Engineer: A loop aspartate, met by two binder lysines, marks this site on an HPA2-related acetyltransferase from Sinorhizobium.

The target is: MLDEGALPFGLVAHDGATYLGSALIIFCDLEERPQYAPWVAAVWVDADHRRRGIGRALVRRAAEATFDLGHDVAYLCALPEKRSFYEAFGWRRVEEDVGPHGLTVLTFSRGV

The starting nanobody, numbered sequentially rather than by antibody convention, is: QVQLQESGGGSVQAGGSLTLSCAASGYTDDIKITGWFRQAPGKENEGVAAIFRKSGRTTYADSVKGRFTISRDNAKDTVYLRMNSLKPEDTAIYYCASKAWDDSKGDFGIYWGQGTQVTVSS

Computed backbone of the complex, before any changes:
């Protein structure tokens, strides 16, 4: 059995010269929960409505890349007010109120 | 806001060593984690190593374990990547990136440096 590729990695989204957002796929994004791995850490610029969906696309691409590297699940952590955004396209709540910012941990599985 | 500036890149023979620096400025106390990523011509961005600012906990890509060491000096707001036993395959532009809390957004941001070239010749 061959190793597929390596974590960590990064994705950057641009529209021409304009930075739109990044996703980091990393072994740990939440020190309080080392048992969850790997993580998608995605951030995108608030854009006008013409750029709606950049966050969804970036996060989905990062999860799919994680699966292509041989992982069955991906995790992310988000503020409580952001969790419904992720749940709308298939991320599921795992744990709430983690760390000093009260983050929610969500997971996404291969084939979902 | 956080700004990052890489330095320390250059050319070296295979088997040689280089140390990269990632100097942070701005609201550096809000940095949670800083990592090094690299991109070789025609390849996707690959992560190399990361370090948590407060705890100093580190992670490494399998391809660099035992050869590269990430460290930080919080007094200087600088993260280092010491690269030993360099191979031609390590040739790439190296970028640092930090995930940091941004009070103006009430959320985290990801901030990238401009990159520094590392070239390893046989």
């Amino acid at each position: 059995m061959l190793d597929e590729g390596a974590l960590p990695f990064g994705l950057v989204a641009h529209d021409g010269a304009t930075y739109l957002g990044s996703a980091l796929i990393i072994f740990c994004d939440l020190e309080e929960r080392p048992q969850y791995a790997p993580w998608v850490a995605a951030v995108w610029v608030d854009a006008d409505h013409r750029r709606r969906g950049i966050g969804r696309a970036l996060v989905r691409r990062a999860a799919e890349a994680t699966f292509d590297l041989g992982h069955d699940v991906a995790y992310l952590c988000a503020l409580p007010e952001k969790r419904s955004f992720y749940e709308a396209f298939g991320w599921r709540r795992v744990e709430e109120d983690v760390g000093p910012h009260g983050l929610t941990v969500l997971t996404f599985s291969r084939g979902v | 806001q956080v700004q990052l500036q890489e330095s320390g890149g250059g050319s070296v023979q295979a088997g040689g060593s280089l140390t990269l620096s990632c100097a942070a400025s701005g609201y550096t106390d809000d940095i949670k984690i800083t990592g090094w990523f690299r991109q070789a011509p025609g390849k996707e961005n690959e992560g190399v190593a990361a370090i948590f600012r407060k705890s100093g906990r580190t992670t490494y890509a399998d391809s660099v374990k035992g050869r590269f060491t990430i460290s930080r000096d919080n007094a200087k707001d600088t993260v280092y990547l010491r690269m030993n036993s360099l191979k031609p395959e390590d040739t790439a532009i190296y970028y640092c990136a930090s995930k940091a809390w941004d009070d103006s957004k009430g959320d985290f941001g990801i901030y990238w440096g401009q990159g520094t070239q590392v070239t390893v010749s046989s």

Analyst: That is target Asp29, salt-bridged to binder Lys32 and Lys99. The binder's CDR2 meets target Phe27 and Glu31, while its Phe37, Ile110 and Trp112 cover target Leu24. All structures and binding effects here are computed, not measured.

Engineer: True or false: p.Phe52Tyr/p.Arg57Ile/p.Thr59Phe would favor binding over the start.

Analyst: False; predicted binding is far weaker. Originally, binder Phe52 rests on target Cys28, Asp29 and Glu31, and binder Thr59 on target Phe27, while the nanobody's Arg57 makes little contact. The mutant cannot be placed reliably, so the cause is unclear.

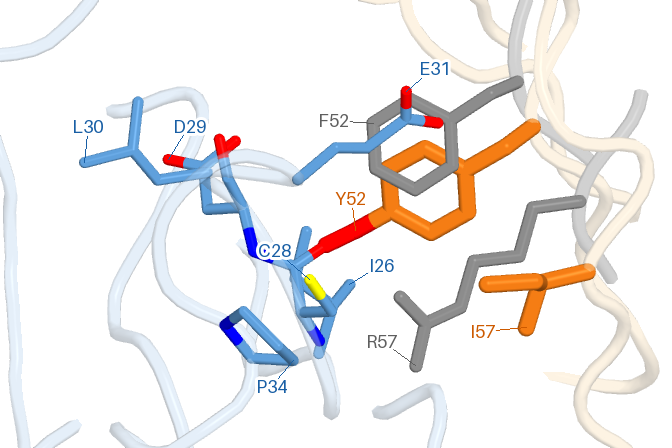
Substitutions p.Phe52Tyr/p.Arg57Ile, old side chains gray and new ones orange, with target Cys28, Asp29 and Glu31 in blue. Only one of the repeated predictions is pictured each time, with dashes for its possible hydrogen bonds; the description keeps to bonds found in a majority of the models.

Engineer: Does p.Ala50Thr/p.Phe52Leu/p.Lys99Arg gain or lose affinity?

Analyst: It gains predicted affinity and becomes the parent sequence for subsequent mutants. Binder Thr50 adds contact with target Pro8, Leu52 retains target Cys28 and Glu31, and Arg99 preserves the bridge to target Asp29. No substitution can take the credit alone.

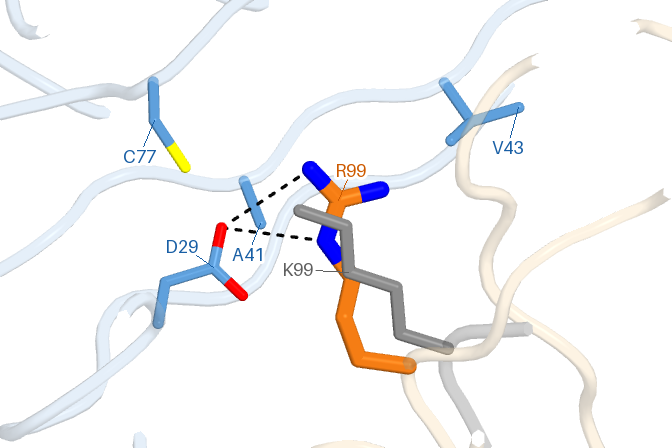
Substitution p.Lys99Arg with target Asp29 and Ala41.

Engineer: Does p.Leu52Val/p.Asp107Ala/p.Ile110Tyr make a weaker binder?

Analyst: Yes, far weaker in prediction, with no dependable structure. Binder Ala107 cannot keep aspartate's bridge to target Lys82, and tyrosine may crowd the spot where binder Ile110 meets target Leu24 and Val43.

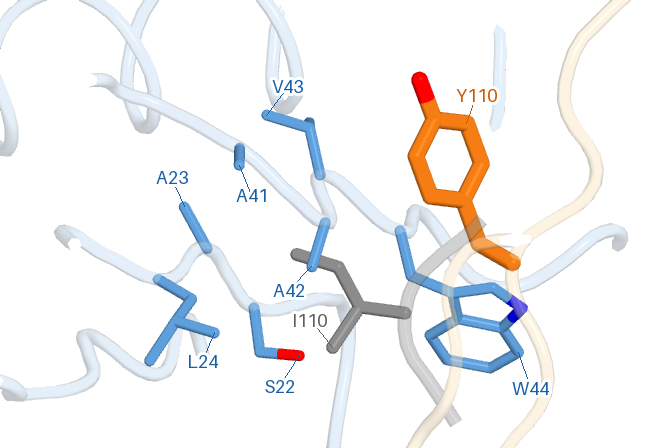
Substitution p.Ile110Tyr with target Leu24, Ala42 and Val43.

Engineer: True or false: relative to the parent sequence, p.Lys32Tyr would favor binding.

Analyst: False; it is predicted to disfavor binding. This CDR1 lysine engages both the charge and the backbone of target Asp29. Tyrosine only grazes that residue, which probably explains the loss.

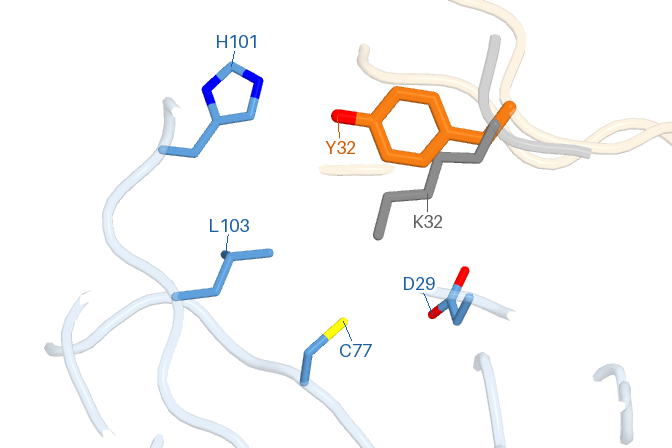
Substitution p.Lys32Tyr with target Asp29 and His101.

Engineer: Explain whether p.Ile33Arg/p.Phe108Asn gains or loses affinity.

Analyst: It loses much of its predicted affinity. Binder Ile33 lies against target Ile26, and Phe108 against target His101. Polar replacements may spoil that packing, though the mutant's position is uncertain.

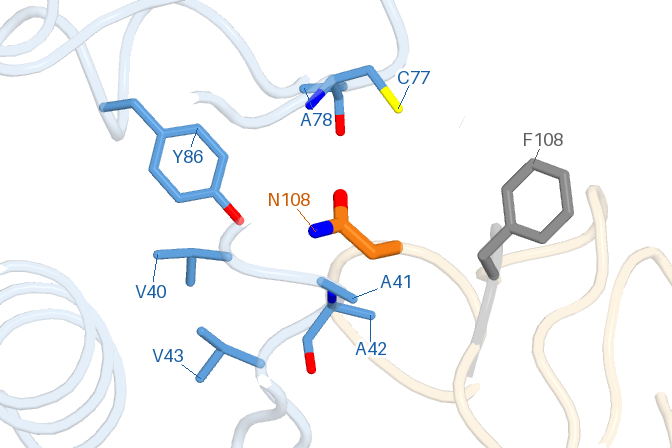
Substitution p.Phe108Asn with target Ala41, Cys77 and Tyr86.

Engineer: Does p.Arg99Tyr weaken binding?

Analyst: Yes, predicted binding falls sharply, and no trustworthy complex emerges. Neutral tyrosine cannot reproduce this CDR3 arginine's salt bridge to target Asp29, suggesting that the charge matters.

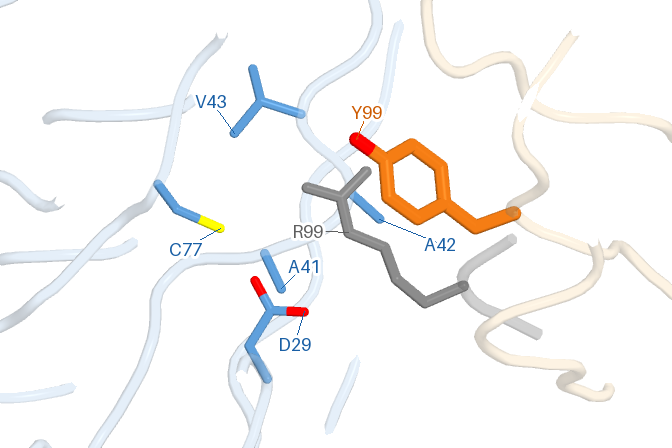
Substitution p.Arg99Tyr with target Asp29 and Ala41.

Engineer: True or false: p.Ile33Phe would favor binding.

Analyst: True, as modelled, and this becomes the parent sequence. In CDR1, isoleucine touches only target Ile26, whereas phenylalanine also reaches target Leu24 and Asp29. The ring plausibly covers the hydrophobic strand more fully. Binder Asp30 also gains a hydrogen bond to target His101.

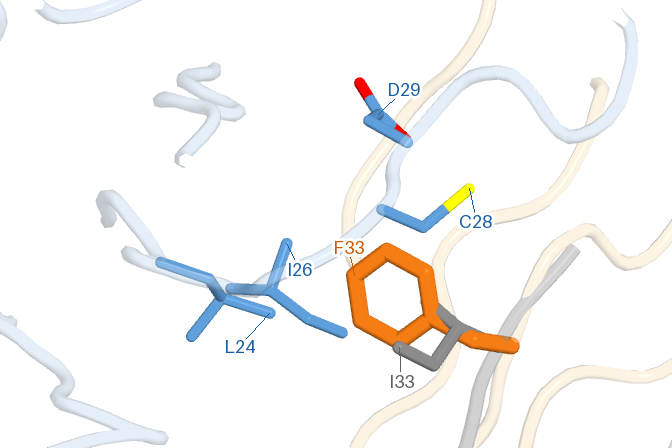
Substitution p.Ile33Phe with target Leu24, Ile26 and Asp29.

Engineer: Does p.Leu52Gly gain or lose affinity?

Analyst: It loses predicted affinity. Glycine gives up leucine's packing against target Cys28 and Glu31, and binder Lys54 loses its backbone hydrogen bond to that glutamate. A side chain here seems to help seat CDR2.

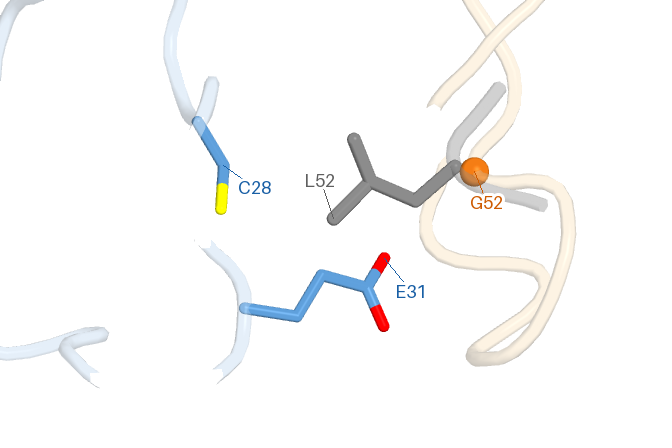
Substitution p.Leu52Gly with target Cys28 and Glu31.

Engineer: Is p.Lys32Tyr/p.Arg99Lys a weaker binder?

Analyst: Yes, it is predicted to be far weaker. Binder Tyr32 abandons target Asp29 for a hydrogen bond to target His101, while binder Lys99 still bridges the aspartate. One positive partner apparently serves less well than two.

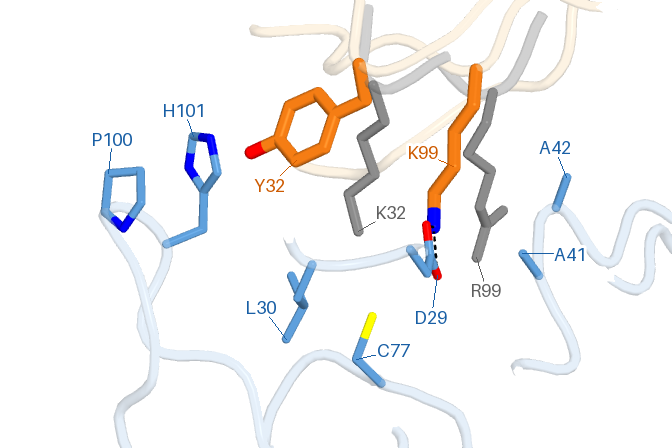
Substitutions p.Lys32Tyr/p.Arg99Lys with target Asp29 and His101.

Engineer: True or false: p.Phe33Tyr/p.Thr50Lys would favor binding.

Analyst: False; computed binding is much poorer, with no settled arrangement. Binder Phe33 and Thr50 share target Ile26, and the threonine also meets target Pro8. An added hydroxyl and a charge may be costly against these nonpolar residues.

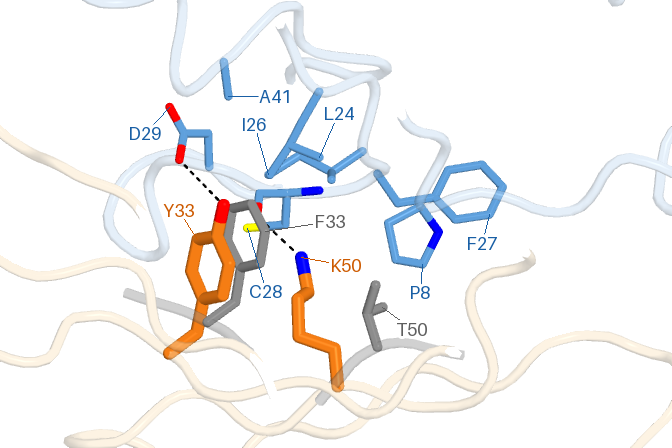
Substitutions p.Phe33Tyr/p.Thr50Lys with target Pro8, Leu24 and Ile26.

Engineer: Explain whether p.Lys105Arg gains or loses affinity.

Analyst: Neither; predicted affinity is roughly conserved, and the parent sequence stays. This CDR3 lysine has no steady partner, and arginine merely comes near the like charge of target Lys82.

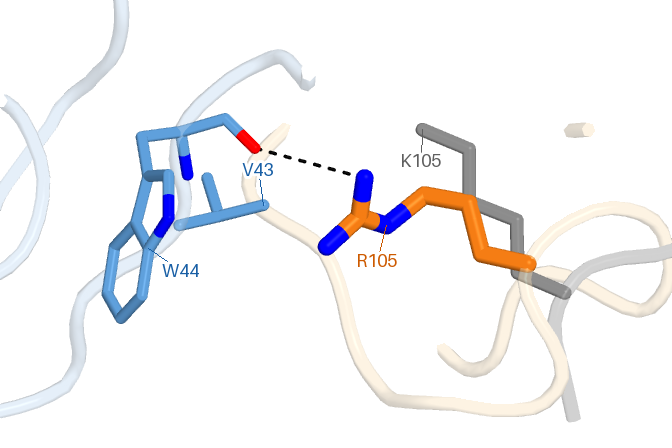
Substitution p.Lys105Arg with target Val43 and Trp44.

Engineer: Does p.Ser55Arg/p.Arg99Phe/p.Phe108His weaken binding?

Analyst: Yes, greatly, in the predictions. It alters the binder's partners for target Glu31, Asp29 and His101, respectively, and leaves the geometry unresolved. Losing the aspartate's salt bridge is a likely contributor.

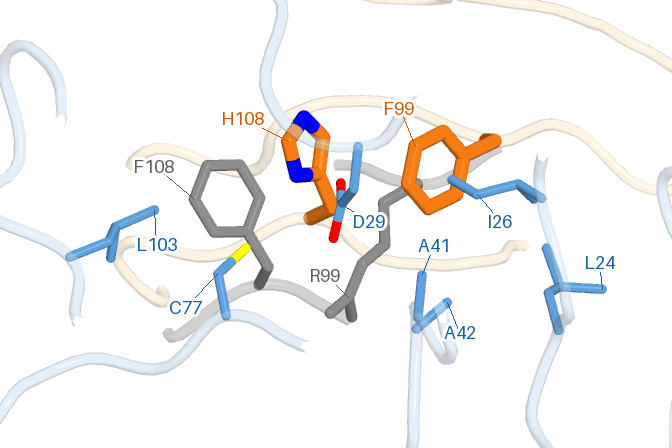
Substitutions p.Arg99Phe/p.Phe108His with target Asp29, Ala41 and Leu103.

Engineer: True or false: p.Phe33Leu/p.Leu52Ile/p.Trp101Met would favor binding.

Analyst: False; it is expected to disfavor binding. Binder Ile52 and Met101 keep their predecessors' partners, but Leu33 reaches only target Ile26, losing target Leu24 and Asp29. That fits a benefit from the ring without isolating it.

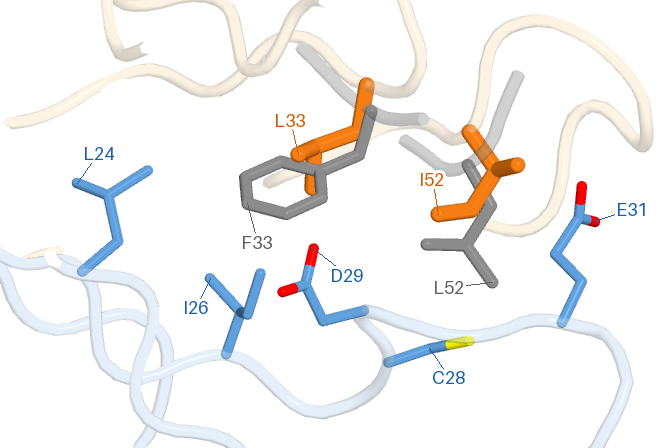
Substitutions p.Phe33Leu/p.Leu52Ile with target Leu24, Ile26 and Cys28.

Engineer: Does p.Thr50Trp/p.Arg57Asn/p.Arg99Met gain or lose affinity?

Analyst: Predicted affinity drops steeply, and the binder finds no reliable placement. Its Arg57 only brushes target Phe27 beforehand. More plausibly, its Met99 lacks the charge for target Asp29, or its Trp50 crowds target Pro8 and Ile26.

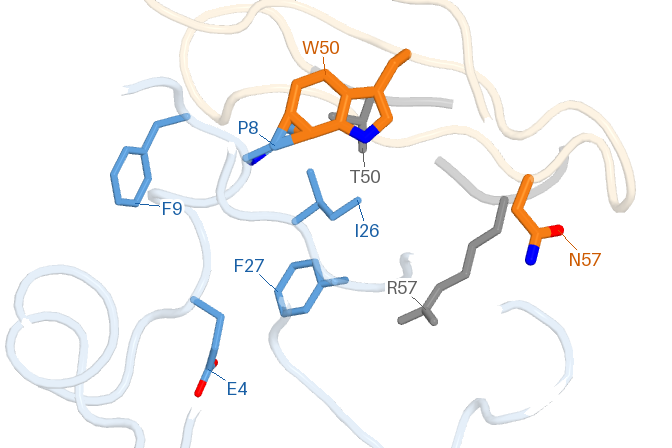
Substitutions p.Thr50Trp/p.Arg57Asn with target Pro8, Ile26 and Phe27.

Engineer: Does p.Ile110Ala make a weaker binder?

Analyst: Yes, weaker as modelled. This CDR3 isoleucine spans target Leu24, Ala41, Ala42 and Val43; alanine keeps only Ala42, probably leaving the patch underfilled. Binder Lys32 also loses its bridge to target Asp29.

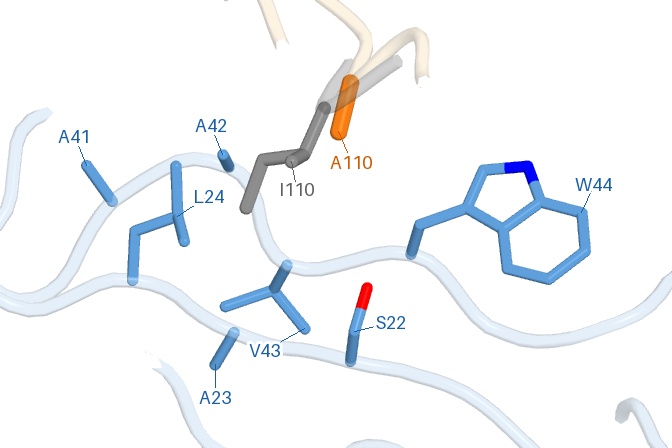
Substitution p.Ile110Ala with target Leu24, Ala41, Ala42 and Val43.

Engineer: True or false: p.Thr59Asn/p.Gly106Ser would favor binding.

Analyst: True; predicted binding improves, making this the parent sequence. Binder Asn59 keeps threonine's contact with target Phe27 and adds a hydrogen bond to the backbone of target Glu4. Binder Ser106, like glycine, only skims target Leu79. The new bond may explain the gain, but the substitutions are not separated.

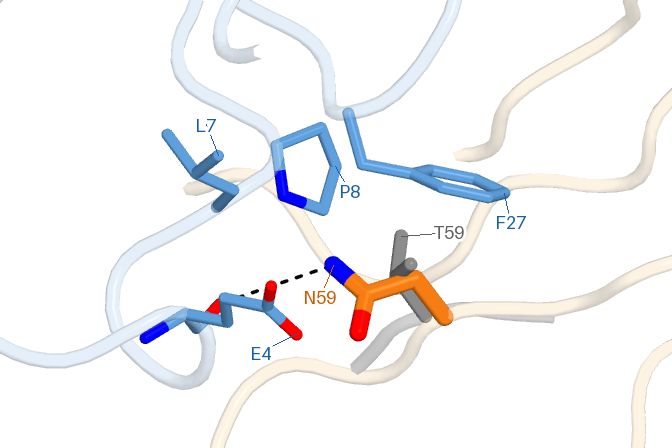
Substitution p.Thr59Asn with target Glu4 and Phe27.

Engineer: Explain whether p.Ser55Thr gains or loses affinity.

Analyst: Neither; computed affinity is about the same, so serine stays. Both residues carry a hydroxyl and make the same hydrogen bonds to target Glu31.

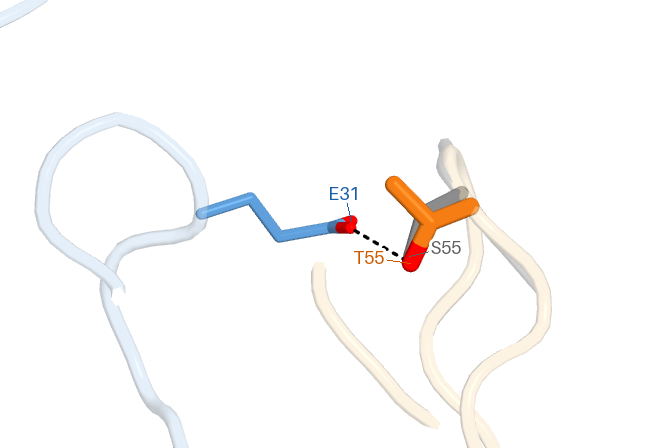
Substitution p.Ser55Thr with target Glu31.

Engineer: Does p.Thr50Glu/p.Leu52Ile/p.Ser55Ala weaken binding?

Analyst: Yes, predicted binding is weaker. Binder Glu50 gains contact with target Phe27, but binder residues 52 and 57 lose it. Binder Ala55 also lacks serine's side-chain bond to target Glu31. Either loss could contribute.

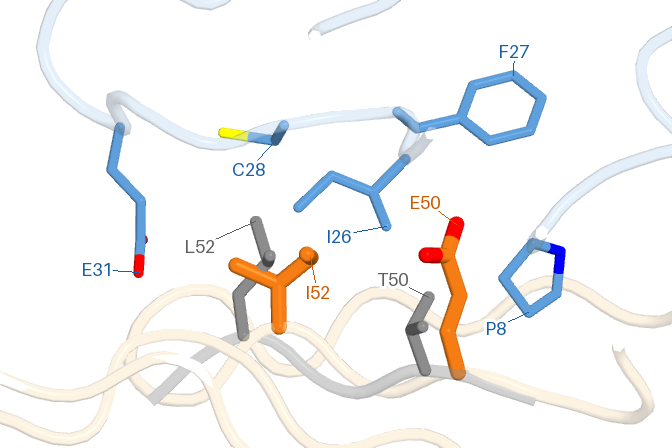
Substitutions p.Thr50Glu/p.Leu52Ile with target Pro8, Phe27 and Glu31.

Engineer: True or false: on the current parent sequence, p.Arg99Tyr would favor binding.

Analyst: False; it strongly disfavors predicted binding. Tyrosine rests on target Ala42 instead of bridging target Asp29. Binder Ile110 also loses some packing, and binder Trp112 its hydrogen bond to target Ser22. New CDR2 contacts apparently cannot compensate.

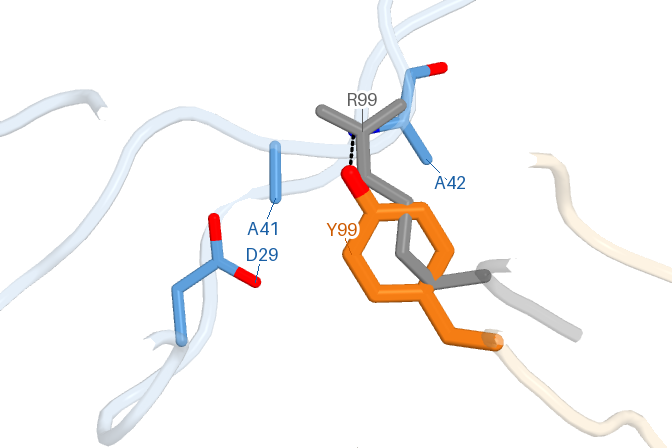
Substitution p.Arg99Tyr with target Asp29, Ala41 and Ala42.

Engineer: Which design comes out best overall?

Analyst: The one carrying p.Ile33Phe/p.Ala50Thr/p.Phe52Leu/p.Thr59Asn/p.Lys99Arg/p.Gly106Ser. It has a confidently modelled interface and is predicted to bind far better than the start.

Its sequence is: QVQLQESGGGSVQAGGSLTLSCAASGYTDDIKFTGWFRQAPGKENEGVATILRKSGRTNYADSVKGRFTISRDNAKDTVYLRMNSLKPEDTAIYYCASRAWDDSKSDFGIYWGQGTQVTVSS

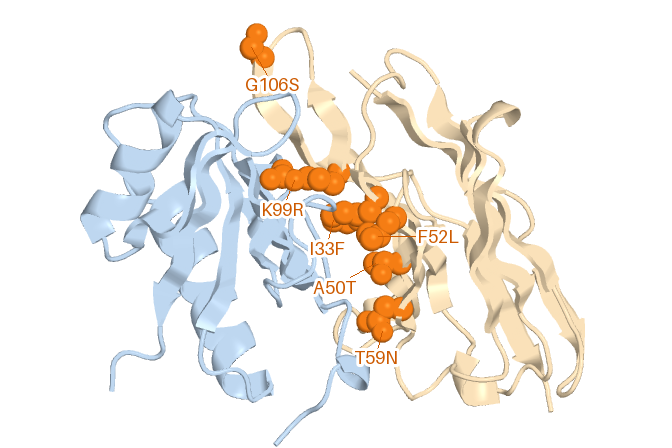
The final complex, target pale blue and binder pale orange, with side chains that differ from the start as orange spheres.

Engineer: What does this target want from a binder?

Analyst: The predictions favor two positive partners for target Asp29, binder Lys32 and Arg99. They also favor substantial hydrophobic side chains over the target's strands: binder Phe33 on target Leu24 and Ile26, and binder Ile110 on target Ala41 through Val43. Framework Phe37 and Trp112 add further packing, though neither is varied.

In CDR2, the favored combination is compact Thr50 against target Pro8, Leu52 against target Cys28, serine or threonine at 55 for target Glu31, and Asn59 for the backbone of target Glu4. The predictions argue against removing the charge at binder position 32 or 99, or trimming away the side chain at 52 or 110. Bulky or charged residues at 50 and polar ones at 33 or 108 also look unfavorable, although that evidence comes only from combined substitutions.